Nanobody swaps against a Neisseriaceae helix-turn-helix regulator

The target was a helix-turn-helix transcriptional regulator from Neisseriaceae. Its site was a patch of helices and adjoining loops that mixed hydrophobic and charged side chains.

Target sequence: MKINEKIKWIRERSGLSQEGMAEKLGLATSTYSKMEQGRINISLQRLEKIASILGMNTVDLLENGGHLVCLVSENNSSNYYGVSAELSAELERYKLMLQHKDELIEKQRELLEQQKRELAALNEIIALMKGRSS

Starting nanobody (VHH): QVQLQESGGGLVQAGGSLRLSCAASGSDLRILIADWDRQAPGKQRELVATIMHHGRINYADSVKGRFTISRDNAKNTVYLQMNSLKPEDTAVYYCNAFIRSGGHPAGLYWGQGTQVTVSS

In silico complex, binder last:
Amino acid sequence: MKINEKIKWIRERSGLSQEGMAEKLGLATSTYSKMEQGRINISLQRLEKIASILGMNTVDLLENGGHLVCLVSENNSSNYYGVSAELSAELERYKLMLQHKDELIEKQRELLEQQKRELAALNEIIALMKGRSS
Amino acid sequence: QVQLQESGGGLVQAGGSLRLSCAASGSDLRILIADWDRQAPGKQRELVATIMHHGRINYADSVKGRFTISRDNAKNTVYLQMNSLKPEDTAVYYCNAFIRSGGHPAGLYWGQGTQVTVSS
């Protein structure tokens, strides 16, 4: 689902008009309307302002690509909003890195569950061997 | 994969009550926003009630004081309690939700609808 579509859906549920939203962003209503239509791009800085106005985390407004992406650095919170093209490319690299780490965490969780089952089976064998000797 | 399932619709006499349920199935879910829409035959789809992540609730003027939206986060379920039902409340009711699932950005999901018919 595209960023502009998410913003529109959430704005409508929040009871905010396009005019009200544009006012809070310091934009002309026509400029904001074009953002919702996907006709102009939404910068990261502007997306963070939109998220704040809507009461949402910026990360949840991102396009769904089958991975978790964190655009906002928790360690510095709001200081990264003036994004250059180079910074946008770096942010995309971090998105991919987080996706990879989420995949690794899921695989580790699966392995842990398998190891728990194996430990349970071995403990049962040990218990049988001890019961036999008694 | 996240799925929404509505239930609780049916036929009821005017003045009666129904409770609609919308259960989200899937692993590691968090419902961020949920709403109920309705669509009567030949009419446009109308937003009925919304519950936001931090508990803010909005209702359409036509249902204020009669309908109550709520949610149970432990069950990943959203409810619409409908009291003092009128024939004009007759419609298909749809649950929509903005849901974070696992490590993915939140997505919008919607159910197939449940019929509510209010007889005079």
């Amino acid at each position: 689902m595209k960023i502009n579509e998410k913003i529109k859906w959430i704005r409508e549920r929040s009871g905010l008009s396009q005019e009200g939203m544009a006012e809070k962003l310091g934009l002309a209503t026509s400029t904001y309307s074009k953002m919702e239509q996907g006709r102009i791009n939404i910068s990261l800085q502007r997306l963070e302002k939109i998220a704040s106005i809507l009461g949402m985390n910026t990360v949840d407004l991102l396009e769904n690509g089958g991975h978790l992406v964190c655009l906002v650095s928790e360690n510095n919170s709001s200081n990264y909003y003036g994004v250059s093209a180079e910074l946008s490319a770096e942010l995309e690299r971090y998105k991919l890195m987080l996706q990879h780490k989420d995949e690794l965490i899921e695989k580790q969780r699966e392995l842990l569950e398998q190891q728990k089952r194996e430990l349970a089976a071995l403990n049962e064998i040990i218990a049988l061997m001890k019961g036999r000797s008694s | 994969q996240v799925q929404l399932q509505e239930s609780g619709g049916g036929l009821v006499q005017a003045g009666g009550s129904l409770r609609l349920s919308c259960a989200a199935s899937g692993s590691d879910l968090r419902i961020l926003i949920a709403d109920w829409d309705r669509q009567a035959p030949g009419k446009q789809r109308e937003l009925v009630a919304t519950i936001m992540h931090h508990g803010r609730i909005n209702y359409a003027d036509s249902v204020k004081g009669r309908f109550t939206i709520s949610r149970d986060n432990a069950k990943n379920t959203v409810y619409l309690q409908m009291n003092s039902l009128k024939p004009e409340d007759t419609a298909v009711y749809y649950c929509n939700a903005f849901i974070r699932s696992g490590g993915h950005p939140a997505g919008l999901y919607w159910g197939q609808g449940t019929q509510v018919t209010v007889s005079s």

In the starting model, the binder's CDR1 and CDR3 covered target W9, I10 and M56, with salt bridges to target R13 and D60. All structures and binding outcomes here were computed, and none was measured. Numbering is sequential along each chain, not by an antibody scheme. Each mutant was made from the parent, the best design up to that point.

The first mutant carried I33→L in CDR1 and T50→V in CDR2. I33 had rested on target W9, I10 and M56, and T50 on target R13. Of the two, parent and mutant, neither was predicted to be the better binder, so the parent stayed. L33 traded target I10 for R13, and V50 still lay against R13, suggesting that both positions tolerated hydrophobic replacements of similar size.

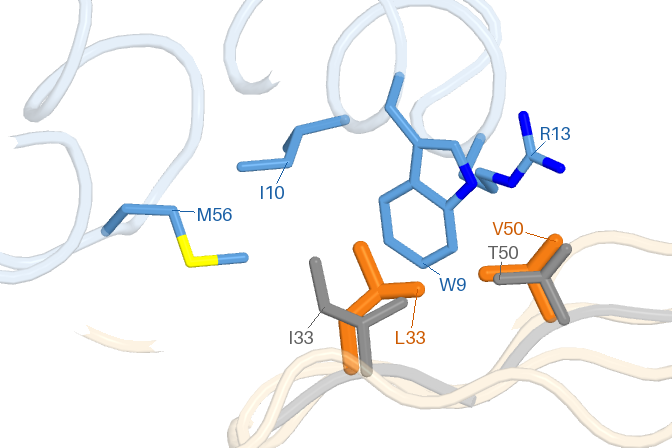
I33→L and T50→V, with old side chains in gray, new ones in orange, and target W9, I10, R13 and M56 in blue. These views use one predicted model apiece and draw its polar contacts as dashes; the text counts only contacts that most of the models share.

T50→D was paired with L108→M in CDR3. T50 had touched target R13, and L108 target M1 and W9. With these swaps installed, the nanobody was predicted to be a far inferior binder. It had no reliable pose from which to read contacts. Aspartate might seem a natural partner for arginine, but a second acid near binder D35 may have been costly.

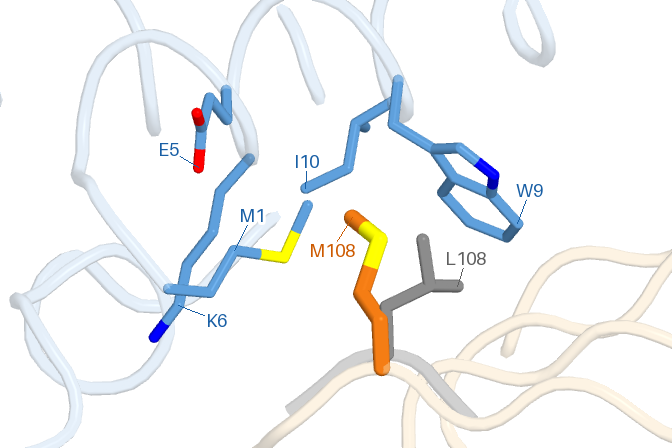
L108→M by target M1, K6 and W9, with the mutant laid onto the parent's pose.

F98→V and A106→I both fell in CDR3. F98 had contacted target K6, W9, I10, M56 and D60, while A106 sat against D60 and hydrogen-bonded to K6 and D60 through its backbone. The swaps greatly reduced predicted affinity, and the binder could not be placed with confidence. Valine may have left a cavity where the ring had been, or isoleucine may have crowded the loop.

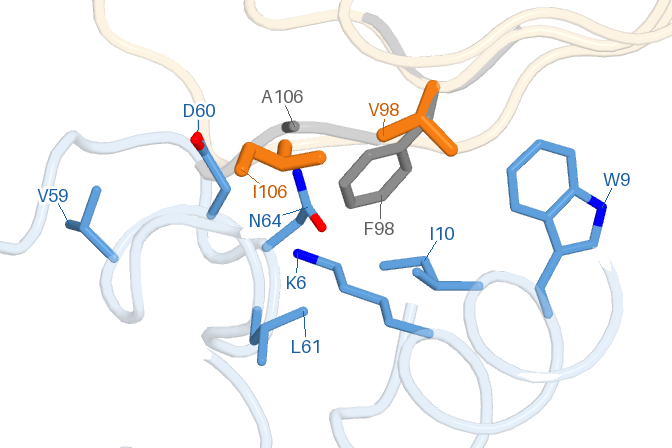
F98→V and A106→I on the parent's pose, with target K6, W9, I10 and D60.

D35→E in CDR1 and R100→Y in CDR3 changed the residues that formed salt bridges with target R13 and D60, respectively. This mutant's modelled affinity appeared far lower than the parent's, and its pose was uncertain. Tyrosine could not supply arginine's positive charge, and the longer glutamate may have misplaced its acid group.

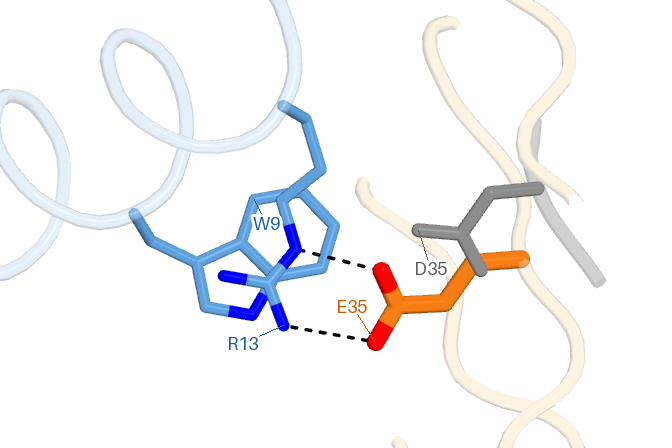
D35→E with target W9 and R13.

The next mutant combined L32→I in CDR1 with R100→L and A106→S. All three old residues had contacted target D60, with L32 also reaching target M56 and A106 target K6. The set amounted to a large downgrade in predicted binding. No dependable pose emerged, plausibly because leucine could not pair with D60 and that acid's other partners changed too.

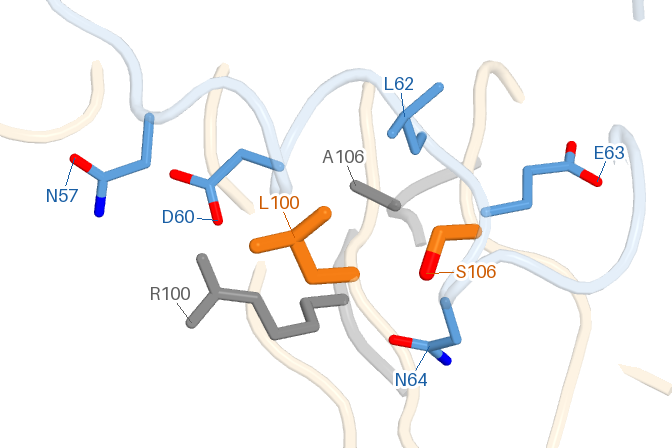
A106→S and R100→L with target N57, D60 and N64.

F98→Y added a hydroxyl to the central ring. It came with P105→K, at a CDR3 proline that had leaned on target L62 and made a backbone hydrogen bond to target N64. Were these swaps adopted, the target was expected to be held more weakly. Y98 kept most of the ring's packing and hydrogen-bonded to the target D60 backbone, and binder D35 gained packing on R13. However, K105 made no lasting contact and binder L32 left target M56, losses that may have outweighed the gains.

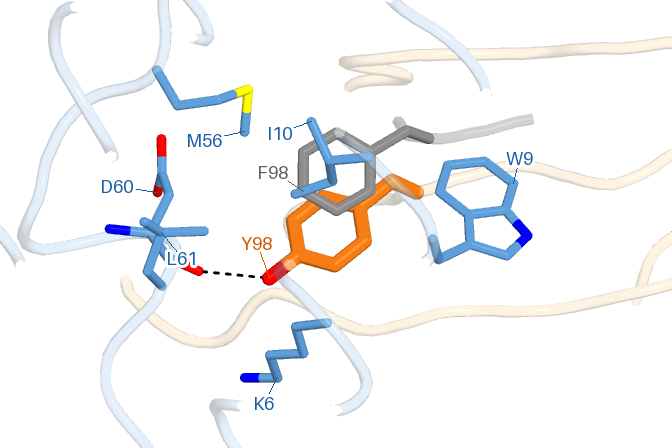
F98→Y among target K6, W9, I10, M56, D60 and L61.

I33→K was tried with G103→S in CDR3. I33 had covered target W9, I10 and M56, whereas G103 had no regular partner. Between parent and mutant, the parent was by far the better predicted binder. The mutant's placement was unresolved, and burying a charge against that hydrophobic patch was a likely cause.

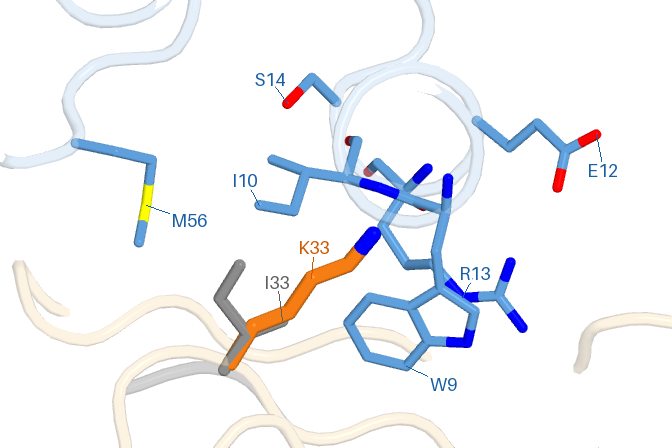
I33→K on the parent's pose, with target W9, I10, R13 and M56.

I33→V and L108→V shortened two side chains on target W9. I33 had also touched target I10 and M56, and L108 target M1. With both valines installed, the nanobody was a superior binder in the prediction and became the parent. The pose shifted, with V33 meeting target W9, R13 and M56 and V108 keeping M1 and W9. Binder D35 now also packed against target R13, and T50 hydrogen-bonded to its backbone, although P105 lost target L62 and N64. The smaller side chains may have let the binder settle closer around R13.

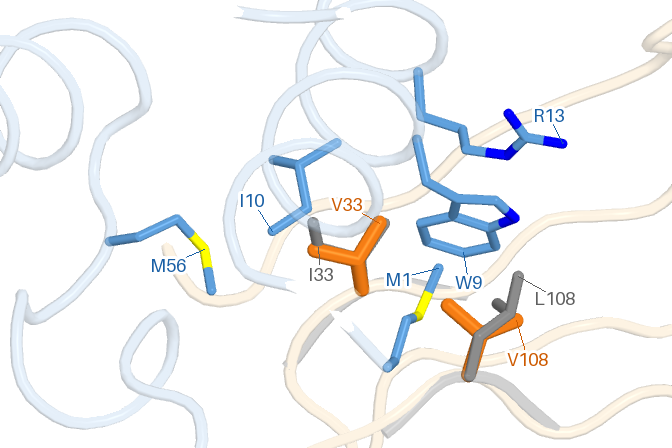
I33→V and L108→V with target M1, W9, R13 and M56, the old binder laid onto the new pose.

F98→N and R100→F replaced the ring on the target's hydrophobic patch and the arginine paired with target D60. These swaps sharply reduced computed affinity and left no trustworthy pose. A small polar residue probably could not fill the ring's space, and phenylalanine offered D60 no charge.

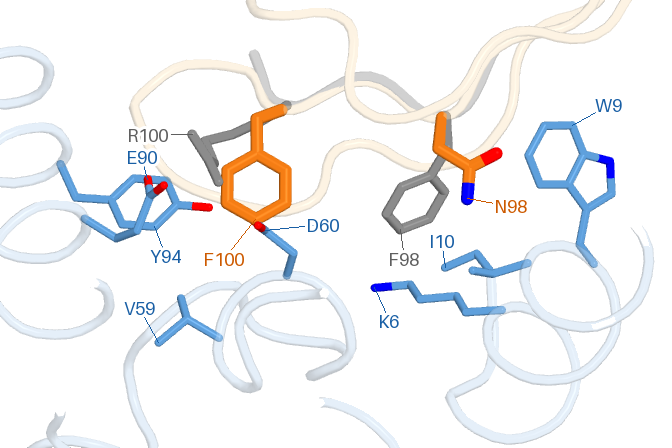
F98→N and R100→F on the parent's pose, with target K6, W9, I10 and D60.

L29→V, G55→F and G107→N changed one residue each in CDR1, CDR2 and CDR3, none of which had consistently touched the target. The mutant's predicted affinity appeared higher than the parent's, and all three swaps were carried forward. In a shifted pose, N107 hydrogen-bonded to the backbone of target M1, while V29 and F55 found no stable partner. Binder F98 gained target L61, and P105 lay against target D60 and L62. A better-seated CDR3 may have explained the gain, but no single swap could be credited.

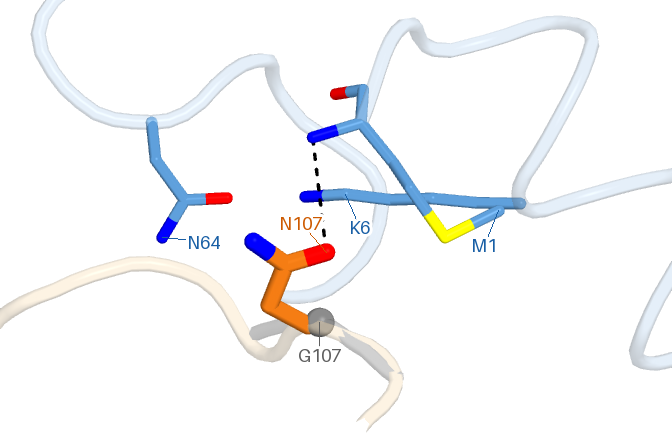
G107→N with target M1, K6 and N64, the old binder laid onto the new pose.

T50→N came with P105→T. T50 had packed against target R13 and bonded to its backbone, and P105 had touched target D60 and L62 and bonded to N64. The pair counted as a downgrade to modelled binding. N50 preserved both interactions with R13, and T105 kept L62 and a hydrogen bond to N64 but lost D60. That packing, or proline's rigidity, may have mattered.

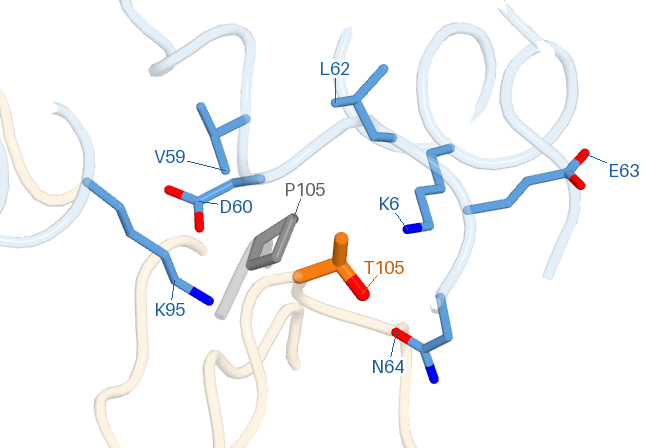
P105→T with target D60, L62 and N64.

P105→I and A106→K altered adjacent CDR3 residues. P105 had met target D60, L62 and N64, and the A106 backbone had bonded to target K6 and the backbone of D60. Should these swaps be adopted, the prediction was a far weaker hold on the target. No convincing pose was found. Such a close backbone approach probably left little room for lysine, whose charge would also sit near target K6.

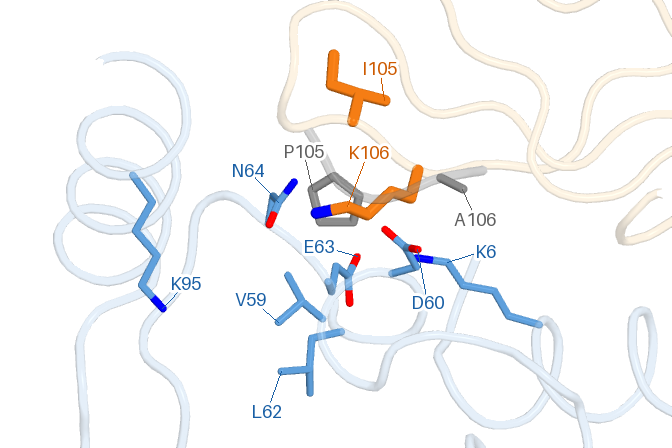
A106→K and P105→I with target K6, D60, L62 and N64.

Another mutant combined D35→E, R56→I in CDR2 and F98→I. D35 had paired with target R13, binder R56 had bonded to the target S14 backbone, and F98 had spanned the hydrophobic patch. Of the two designs, the parent was predicted to bind much better. The mutant lacked a well-defined pose. Isoleucine may have been a poor substitute for the flat ring, though either polar contact could also have suffered.

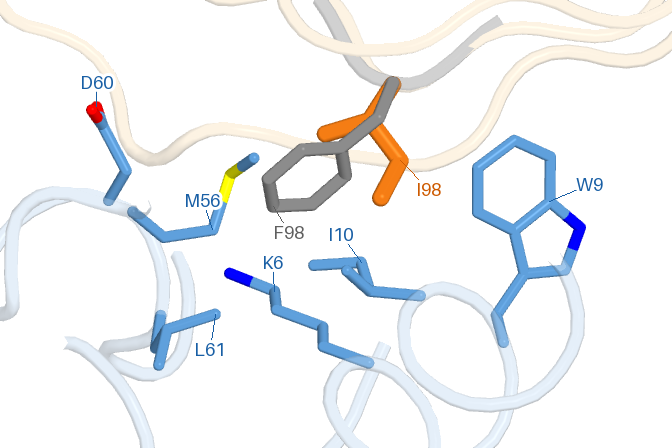
F98→I on the parent's pose, with target W9, I10, M56 and L61.

R30→H in CDR1 and H104→E in CDR3 lay at the rim, where R30 had grazed target D102 and E103, and H104 target N64. With these installed, the binder was predicted to be superior, and it became the parent. H30 had no persistent contact, and E104 only brushed target D60, N64, G65 and K95. An attraction to K95 was conceivable, but these faint contacts did not explain the gain.

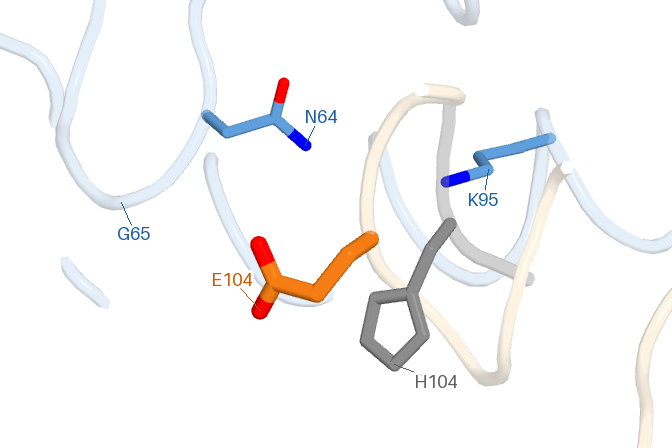
H104→E with target N64, G65 and K95.

A97→F, R100→Y and V108→T all fell in CDR3. A97 had skimmed target W9, R100 had paired with target D60, and V108 had rested on target M1 and W9. The swaps cut predicted affinity heavily, and the pose became unreliable. Loss of the salt bridge, crowding by phenylalanine and a hydroxyl on a hydrophobic surface were all possible causes.

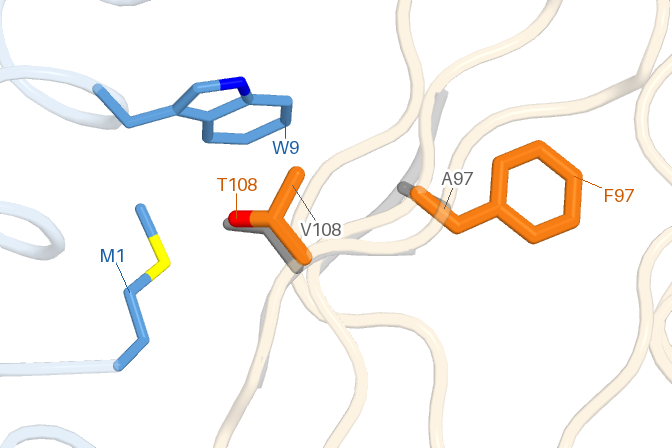
V108→T and A97→F on the parent's pose, with target M1 and W9.

P105→I was then combined with V108→L, which restored the starting leucine. P105 had contacted target D60, L62 and N64, and V108 target M1 and W9. Computed affinity appeared far below the parent's. I105 kept only L62, L108 retained both partners, and binder L32 regained target M56. Binder A106 lost its backbone-to-backbone bond with target D60, suggesting that proline had helped hold the loop in shape.

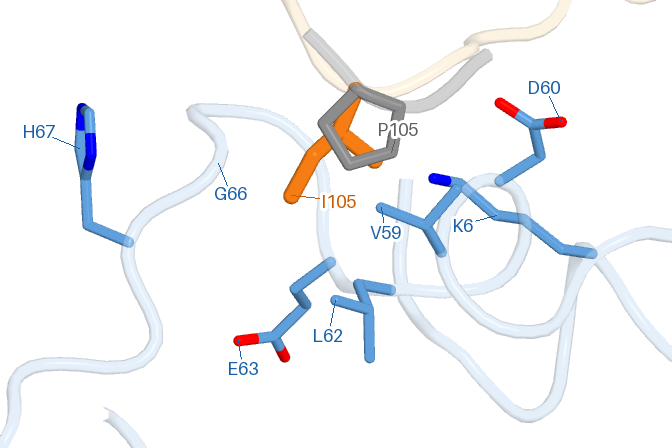
P105→I with target D60, L62 and E63.

N96→T and N107→P replaced two CDR3 asparagines. N96 had lightly touched target W9, and N107 in this parent lay against target N64. The pair was a large downgrade in predicted binding, with no credible pose. Proline may have distorted the backbone beside binder A106, though the swap at 96 could have contributed.

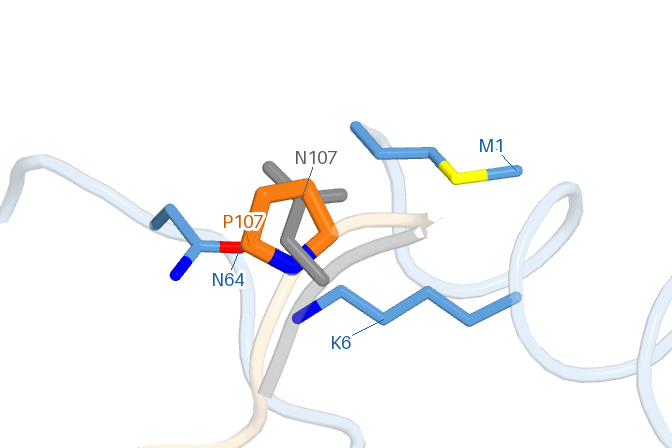
N107→P on the parent's pose, with target M1, K6 and N64.

The best design carried L29→V, R30→H, I33→V, G55→F, H104→E, G107→N and L108→V. It was predicted to bind far better than the start, with moderate confidence in its interface. In that model, binder F55 lay against target R109, M52 against target S14, and the G103 backbone bonded to target K95.

Final sequence: QVQLQESGGGLVQAGGSLRLSCAASGSDVHILVADWDRQAPGKQRELVATIMHHFRINYADSVKGRFTISRDNAKNTVYLQMNSLKPEDTAVYYCNAFIRSGGEPANVYWGQGTQVTVSS

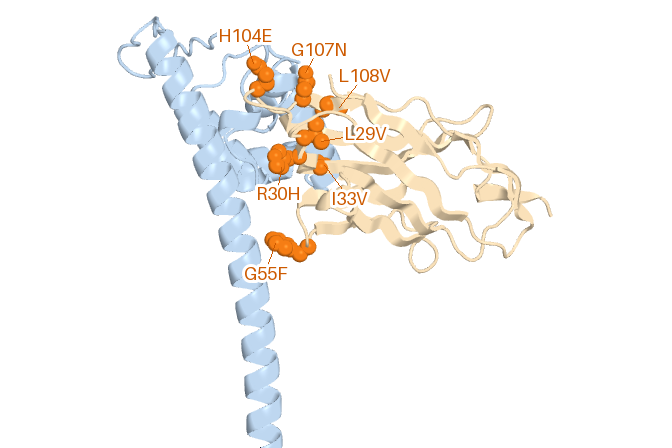
The final complex, with the target in pale blue, the binder in pale orange and side chains that differ from the start as orange spheres.

Every mutant carried several swaps, so preferences at single positions remained inferences. The predictions favored phenylalanine at binder position 98 over target W9, I10, M56 and L61, flanked by compact valines at 33 and 108. They favored keeping a partner for each of two target charges: D35, supported by T50, for R13, and R100 for D60. In CDR3 they favored a rigid P105 and a small A106, whose backbones bonded to target K6, D60 and N64. The rim offered room for change, with F55, E104 and N107 each belonging to an improved mutant. The predictions went against mutants that replaced F98 or P105, altered either salt bridge, put lysine at 33 or aspartate at 50, enlarged A106, or placed proline at 107.